Binder design against a hemerythrin-like domain-containing protein from Burkholderiales

Target: MNREGAAAPCDPLTWDERLESGVLAIDLQHRVLFQLLQRVGEADGDDPSTRLAEVLSQLRAYADYHFRYEEDWMRRHAVDGQEHAWHEHLHAGFADSLADMATRLQQGQLSVTELGQFLRRWLIGHIVEQDLPLLRQAQRRQAWQA

Starting binder: MSDDEEYEEKFRRYEELLERMEDAEAREEIEEAFEEIAEGGKLSPSEEIRDILFKELLEAIEKKLKKKQ

Here is the predicted structure of the unmutated complex.
Amino acid sequence: MNREGAAAPCDPLTWDERLESGVLAIDLQHRVLFQLLQRVGEADGDDPSTRLAEVLSQLRAYADYHFRYEEDWMRRHAVDGQEHAWHEHLHAGFADSLADMATRLQQGQLSVTELGQFLRRWLIGHIVEQDLPLLRQAQRRQAWQA
Amino acid sequence: MSDDEEYEEKFRRYEELLERMEDAEAREEIEEAFEEIAEGGKLSPSEEIRDILFKELLEAIEKKLKKKQ
Repeated sequence: MNREGAAAPCDPLTWDERLESGVLAIDLQHRVLFQLLQRVGEADGDDPSTRLAEVLSQLRAYADYHFRYEEDWMRRHAVDGQEHAWHEHLHAGFADSLADMATRLQQGQLSVTELGQFLRRWLIGHIVEQDLPLLRQAQRRQAWQA
Repeated sequence: MSDDEEYEEKFRRYEELLERMEDAEAREEIEEAFEEIAEGGKLSPSEEIRDILFKELLEAIEKKLKKKQ
């Protein structure tokens, strides 16, 4: 049985060749994001208000750093302008969604569980459907031109 | 076994594997990933998360080395 499609929403992500982009730092950054998302769900249990705010702040900062890293990587490796712009658009959309969800959480209009599930689903979907194809193709083009 | 001893062993393994990485771009990439894991500030994963990621970094480097032979 191949592992394609094994990364369903809210399921643990198991790394293998089909899930790795081949850009080591980006693959590890994706794992950090997943671990921070897991911490969001765990912050719900004990003292949620302060600990959750801290974890969400860390997640927002790390996601911003990660997106800048990916976008800079794409620029350095001459990813097609339309693909690059589309990827930046998706990243900006996530950043906006996270800020909006943090606000709704503070207003009692979103649960921590709903937030965590949405963010995990977004990350897994983004990695599988957007990051992997783009990064793998860019690396193949680099290997032929270098 | 103390956490410090285990960390030092992983770090020594990291350095050993990094020295075997002949591709300069790959070495730079690995060093950037290590700095992100080791950075306590903006990248502040908990110690548990850092330990898991360090182990995964070592495994990923080993896989890259095997694929290049």

All structures and binding effects here are computed rather than measured, and they may be mistaken.

Round 1. In which bin do the binder replacements E8R, R12A, E32D and K67A together belong: stronger, weaker or no change?

Prediction: No real change, so the starting design remains the incumbent. Binder Glu32 hydrogen-bonds to target Tyr69, which the shorter Asp only grazes. Positions 8 and 12 have no lasting contact, and Ala67 loses only a faint touch with target Glu20.

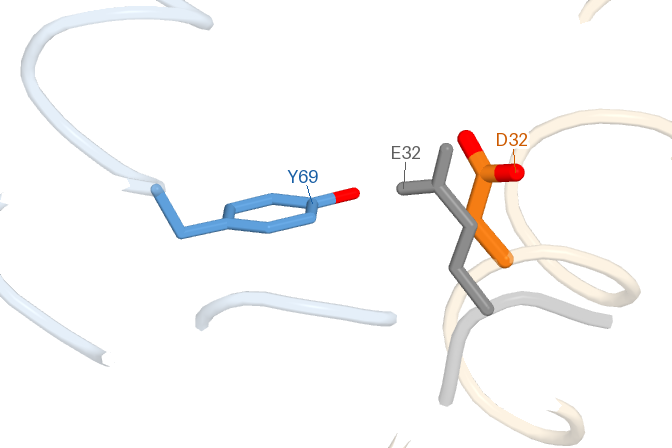
E32D beside target Tyr69, with the old side chain gray, the new one orange and target residues blue. The close-ups each come from a single predicted structure, whose polar contacts are dashed; only those that persist from model to model count as bonds in the text.

Round 2. Do I49K, L53A, A60L and I61M sacrifice binding strength?

Prediction: Yes, and the variant has no reliable placement. In the incumbent, Ile49 lies against target Gln35 and Arg39, Leu53 covers target Val32, and positions 60 and 61 skim target Leu24. Bringing a positive charge near that arginine while shrinking a hydrophobic contact may be responsible.

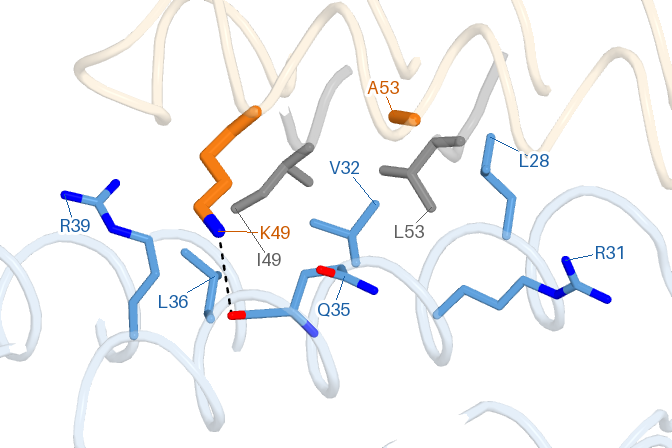
I49K and L53A with target Val32, Gln35, Arg39 and neighbors.

Round 3. How do I49L, L53R, E56D and K63I rate as modifications to binding?

Prediction: Harmful, most likely, with no dependable pose. Arg53 puts a charge where leucine covers target Val32. The replacements also disturb the salt bridges from binder Glu56 to target Arg31 and binder Lys63 to target Glu20, so the blame cannot be apportioned.

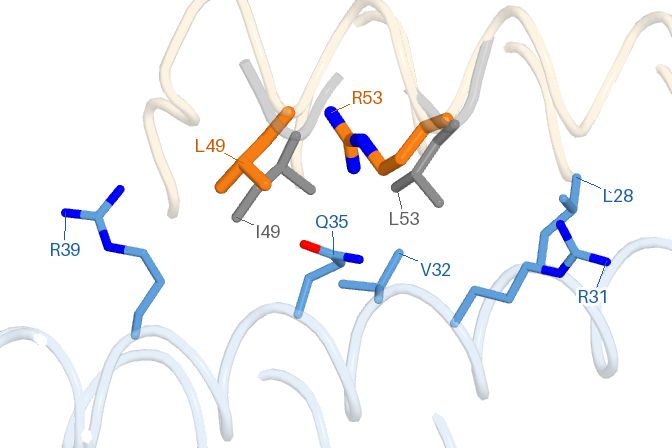
I49L and L53R laid onto the earlier pose, with target Val32, Gln35, Arg39 and neighbors.

Round 4. Stronger, weaker or unchanged: where do E25Q, S44T, I49M and K63L fall?

Prediction: About unchanged, and the incumbent stays. Gln25 drops the hydrogen bond to target His77, Leu63 drops the salt bridge to target Glu20, and Thr44 stays out of contact. Met49 moves to target Leu36 and binder Ile37 gains target Leu28, so hydrophobic gains may offset polar losses.

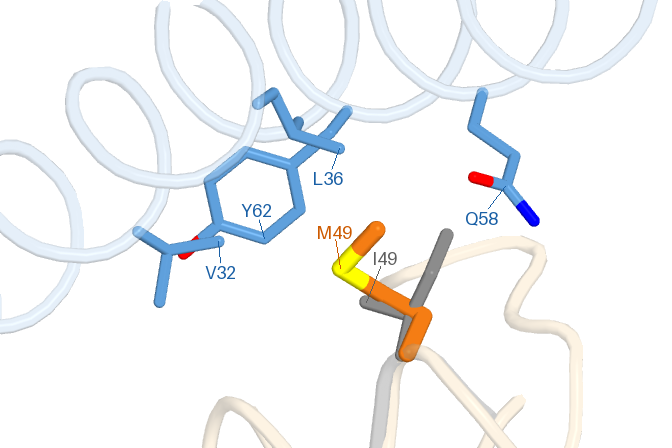
I49M with target Val32, Leu36, Gln58 and Tyr62, the old binder laid onto the new pose.

Round 5. Does G41A cost binding strength?

Prediction: No, strength improves, and this becomes the incumbent. Neither residue steadily touches the target. Elsewhere, binder Glu39 gains target Tyr65 while binder Ile30 leaves target Leu24. Alanine favors a helix more than glycine does, so it may steady the end of the binder's second helix.

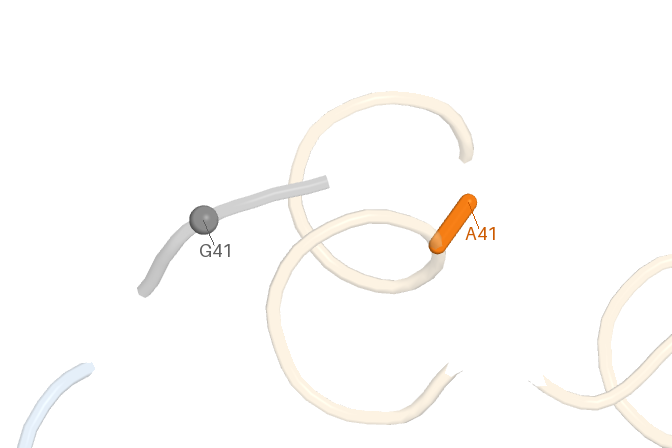
G41A, the old binder laid onto the new pose, with no target residue close enough to draw.

Round 6. What rating do I49E and L57P earn for their effect on binding?

Prediction: Probably harmful, and they are dropped. Binder Ile49 now nestles among target Val32, Gln35 and Leu36, whereas Glu49 sits near the like charge of target Glu54. Pro57 keeps leucine's contact with target Leu28 but loses Leu24, and proline may also distort the binder's third helix.

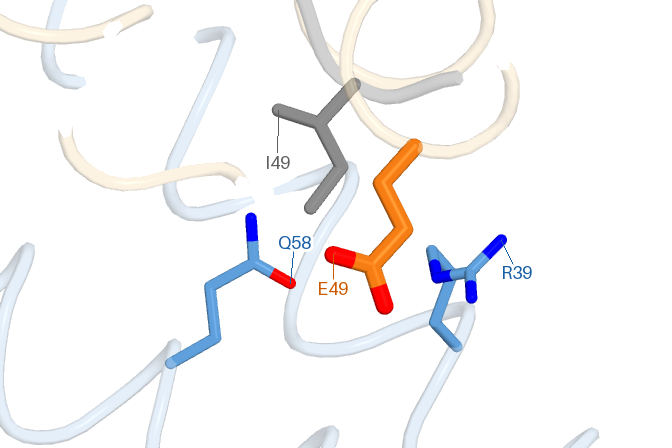
I49E with target Arg39 and Gln58, the old binder laid onto the new pose.

Round 7. Does I49L alone sort as stronger, weaker or no change?

Prediction: A weaker binder, so Ile49 stays. Leucine keeps target Val32 but trades Gln35 and Leu36 for Tyr62. Binder Glu29 loses its hydrogen bond to the backbone of target Leu24, and binder Glu32 its salt bridge to target Arg76. The two side chains are equal in size, which suggests that shape matters.

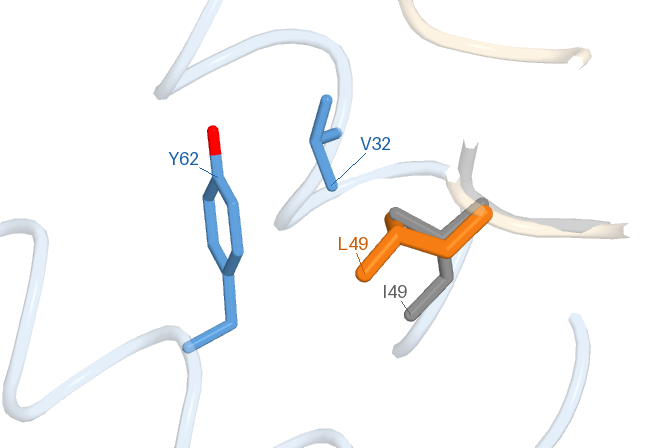
I49L with target Val32 and Tyr62, the old binder laid onto the new pose.

Round 8. Is binding strength given up with P45L and E48D?

Prediction: No, it improves greatly, giving a new incumbent. Pro45, in a binder loop, only brushes target Gln58, while Leu45 settles against the hydrophobic patch of target Val32, Leu36 and Tyr62. Asp48 forms a salt bridge with target Arg39 that Glu48 lacked, and the backbone of binder Ser44 hydrogen-bonds to target Gln58. Either replacement, or both, could supply the gain.

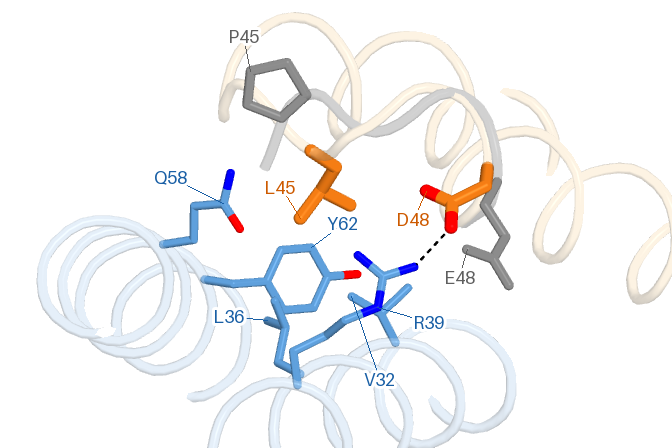
P45L and E48D with target Val32, Leu36, Arg39, Gln58 and Tyr62.

Round 9. How would you rate E32W and D48Y for binding?

Prediction: Very harmful, most likely, and no trustworthy pose emerges. Binder Glu32 pairs with target Tyr69 and Arg76, and binder Asp48 with target Arg39. Bulky, uncharged rings can make neither salt bridge, which plausibly explains their rejection.

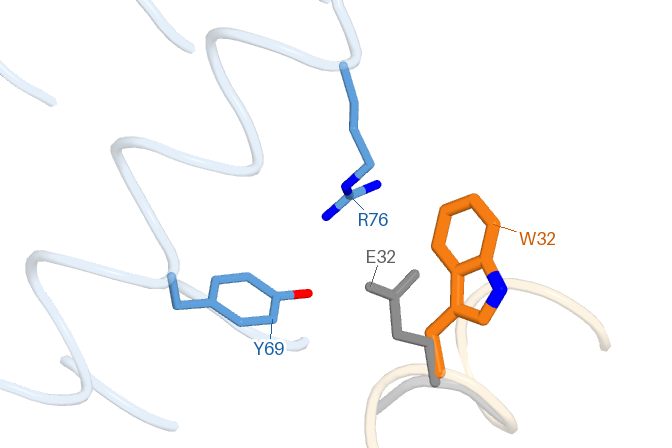
E32W with target Tyr69 and Arg76.

Round 10. Which bin takes L45F and L57H: stronger, weaker or no change?

Prediction: Much weaker, with the placement uncertain and the incumbent retained. Phenylalanine may be too bulky for the space Leu45 fills among target Val32, Leu36 and Tyr62. Histidine may be too polar to stand in for Leu57 against target Leu24 and Leu28.

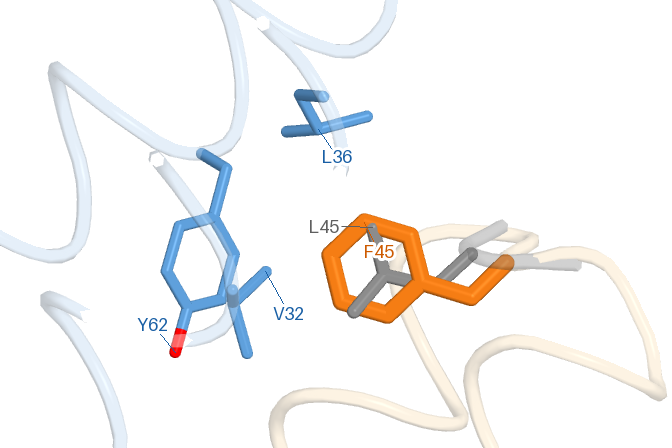
L45F with target Val32, Leu36 and Tyr62.

Round 11. Do E29Q, E36K, I49M and L57F sacrifice strength?

Prediction: Yes, heavily, so none is kept. Binder Glu36 hydrogen-bonds to target Gln29, Tyr62 and Tyr65; Lys36 retains only a backbone bond to that last tyrosine and leans on target Tyr69. Gln29 on the binder loses the hydrogen bond to target Leu24, Phe57 also leaves that leucine, and Met49 trades target Val32 for Leu36. The dismantled polar network is a likely contributor.

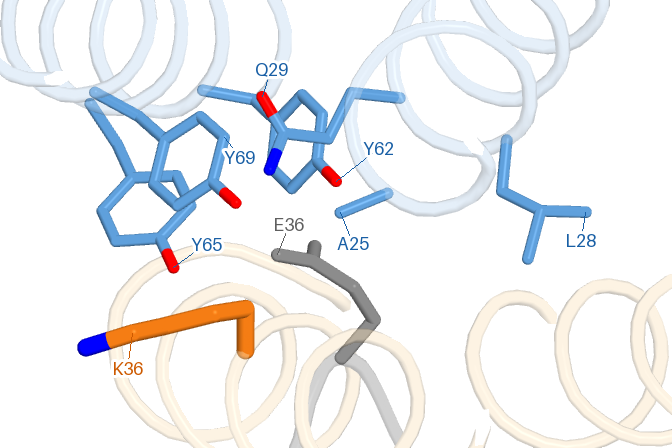
E36K with target Gln29, Tyr62, Tyr65, Tyr69 and neighbors.

Round 12. How do E39W and I52M rate as changes to binding?

Prediction: Beneficial, most likely, and both join the incumbent. Trp39 rests on target Tyr65 as glutamate did, but offers a broad aromatic surface. Position 52 moves from target Gln35 to Arg31 and Val32, perhaps through methionine's longer, flexible reach. Their contributions cannot be separated.

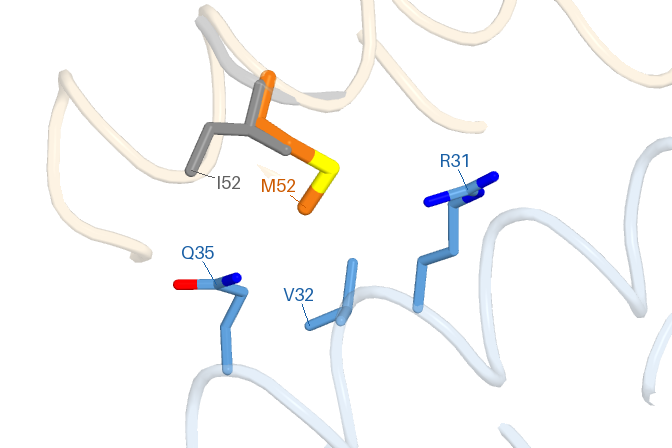
I52M with target Arg31, Val32 and Gln35.

Round 13. Sorted as stronger, weaker or unchanged, where do E47L, D48E, E56F and K64F land?

Prediction: Far weaker, and the incumbent holds. Glu48 preserves the salt bridge to target Arg39, while Phe56 lies against target Arg31 without glutamate's charge pairing. Leu47 and Phe64 add hydrophobic groups that find no steady partner on the target. The contacts do not readily explain so large a drop.

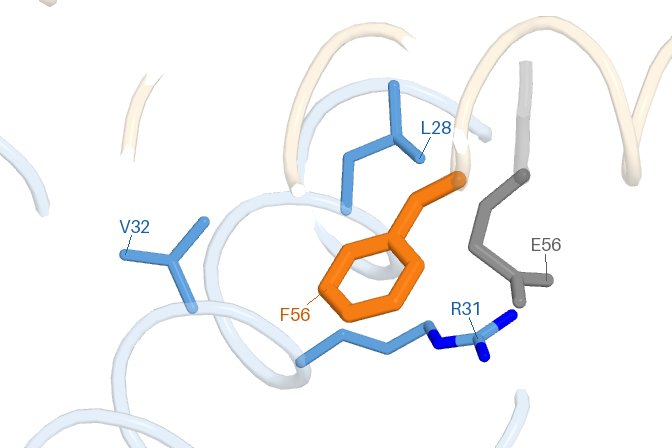
E56F with target Leu28, Arg31 and Val32.

Round 14. Does I49L, made in the present incumbent, cost strength?

Prediction: Yes, a great deal, and it is discarded. Ile49 touches target Val32, Gln35, Leu36 and Arg39, but leucine loses the last two, and binder Asp48 loses its salt bridge to that arginine. Isoleucine's branching near the backbone again appears to fit better.

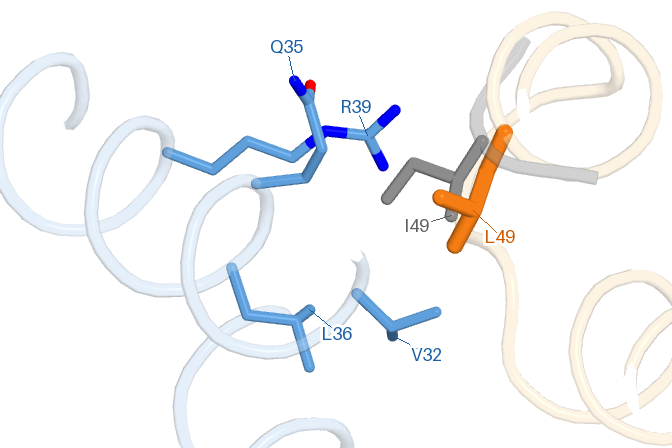
I49L with target Val32, Gln35, Leu36 and Arg39.

Round 15. What is your rating of A33V and S46V for binding?

Prediction: Probably very harmful, so neither is adopted. Val33 touches target Leu24 and Ala25 as alanine does, but binder Glu36 loses target Ala25 and Leu28, suggesting that the extra bulk pries the helices apart. Val46 still meets target Arg39 but cannot make serine's side-chain hydrogen bond.

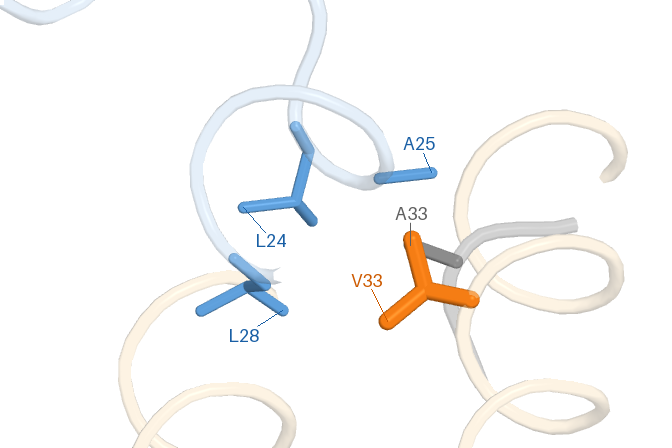
A33V with target Leu24, Ala25 and Leu28.

Round 16. Into which bin go Y7H, D48E, E56F and K68Q: stronger, weaker or no change?

Prediction: A stronger binder, and the new incumbent. The pose shifts, and Phe56 exchanges glutamate's salt bridge for a broad contact across target Arg31, Val32 and Gln35. Glu48 stays paired with target Arg39, binder Ala41 reaches target Tyr65, and positions 7 and 68 remain out of contact. Round 13 also contains D48E and E56F, so the accompanying replacements evidently matter.

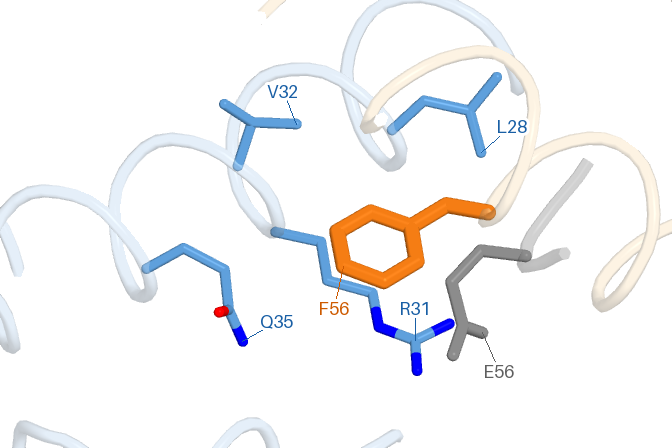
E56F with target Leu28, Arg31, Val32 and Gln35.

Round 17. Does E59K sacrifice binding strength?

Prediction: Yes, severely, and Glu59 stays. With position 56 uncharged, binder Glu59 supplies the salt bridge to target Arg31. Lysine makes no lasting contact and the pose shifts, consistent with repulsion between positive charges.

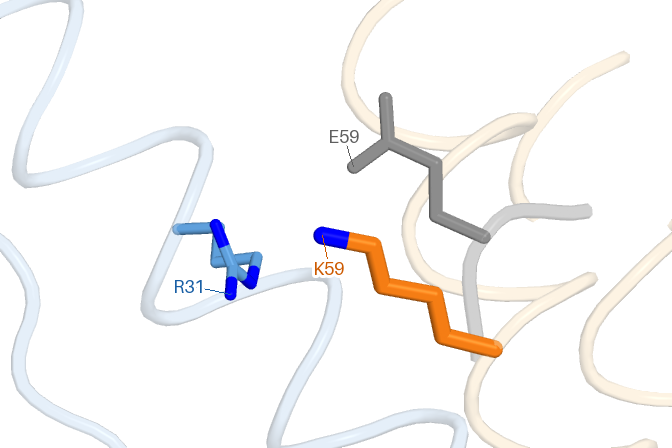
E59K with target Arg31.

Round 18. How do E29F, A33K, L45Q and F56L rate as modifications to binding?

Prediction: Very harmful, most likely, with no credible pose. Phe29 cannot make glutamate's hydrogen bond to target Leu24, and Lys33 brings bulk and charge beside target Ala25. Gln45 turns the contact with target Tyr62 and Tyr65 polar, and Leu56 offers less surface than phenylalanine. Any of these could contribute.

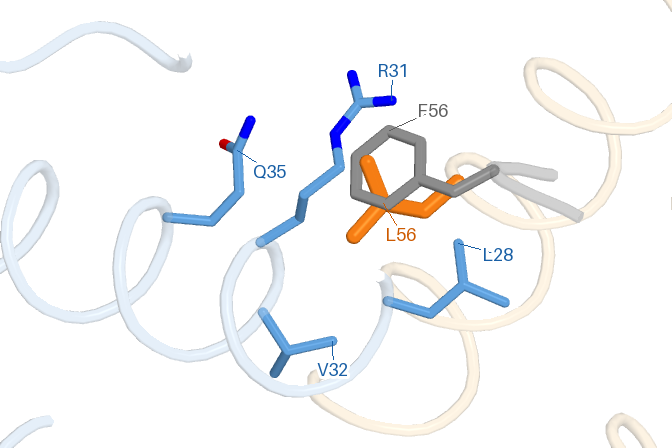
F56L with target Leu28, Arg31, Val32 and Gln35.

The best design is the round 16 incumbent, predicted to bind far better than the start, with a confidently modelled interface: MSDDEEHEEKFRRYEELLERMEDAEAREEIEEAFEEIAWGAKLSLSEEIRDMLFKFLLEAIEKKLKKQQ

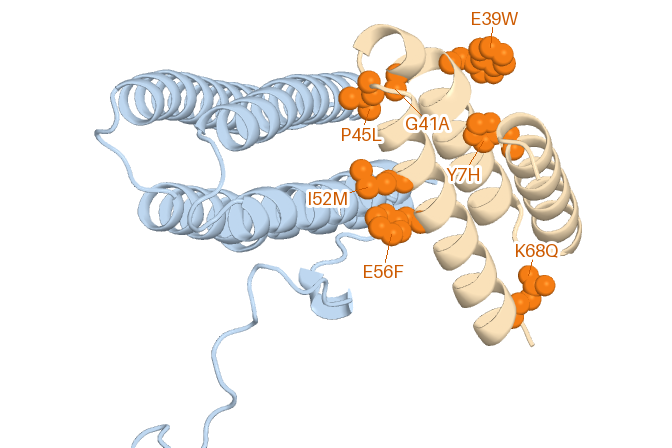
The final complex, target pale blue and binder pale orange, with side chains that differ from the start as orange spheres.

The predictions favor a hydrophobic center on the binder. Ile30 and Leu57 cover target Leu24, while Met52, Leu53 and Phe56 gather around target Val32. Leu45 and Ile49 meet target Tyr62, with isoleucine preferred to leucine at 49. Alanine suits position 41 and appears to suit the close approach at 33.

Around this center, the predictions favor complementary polar groups on the binder: acids at 48 and 59 for target Arg39 and Arg31, Lys63 for target Glu17 and Glu20, and Glu29 and Glu36 to hydrogen-bond with the target's Leu24 backbone and Tyr65. They argue most directly against leucine at 49 and a positive charge at 59. Combined replacements also caution against charged or polar groups at 45, 49, 53 and 57, proline in the third helix, and added bulk at 33.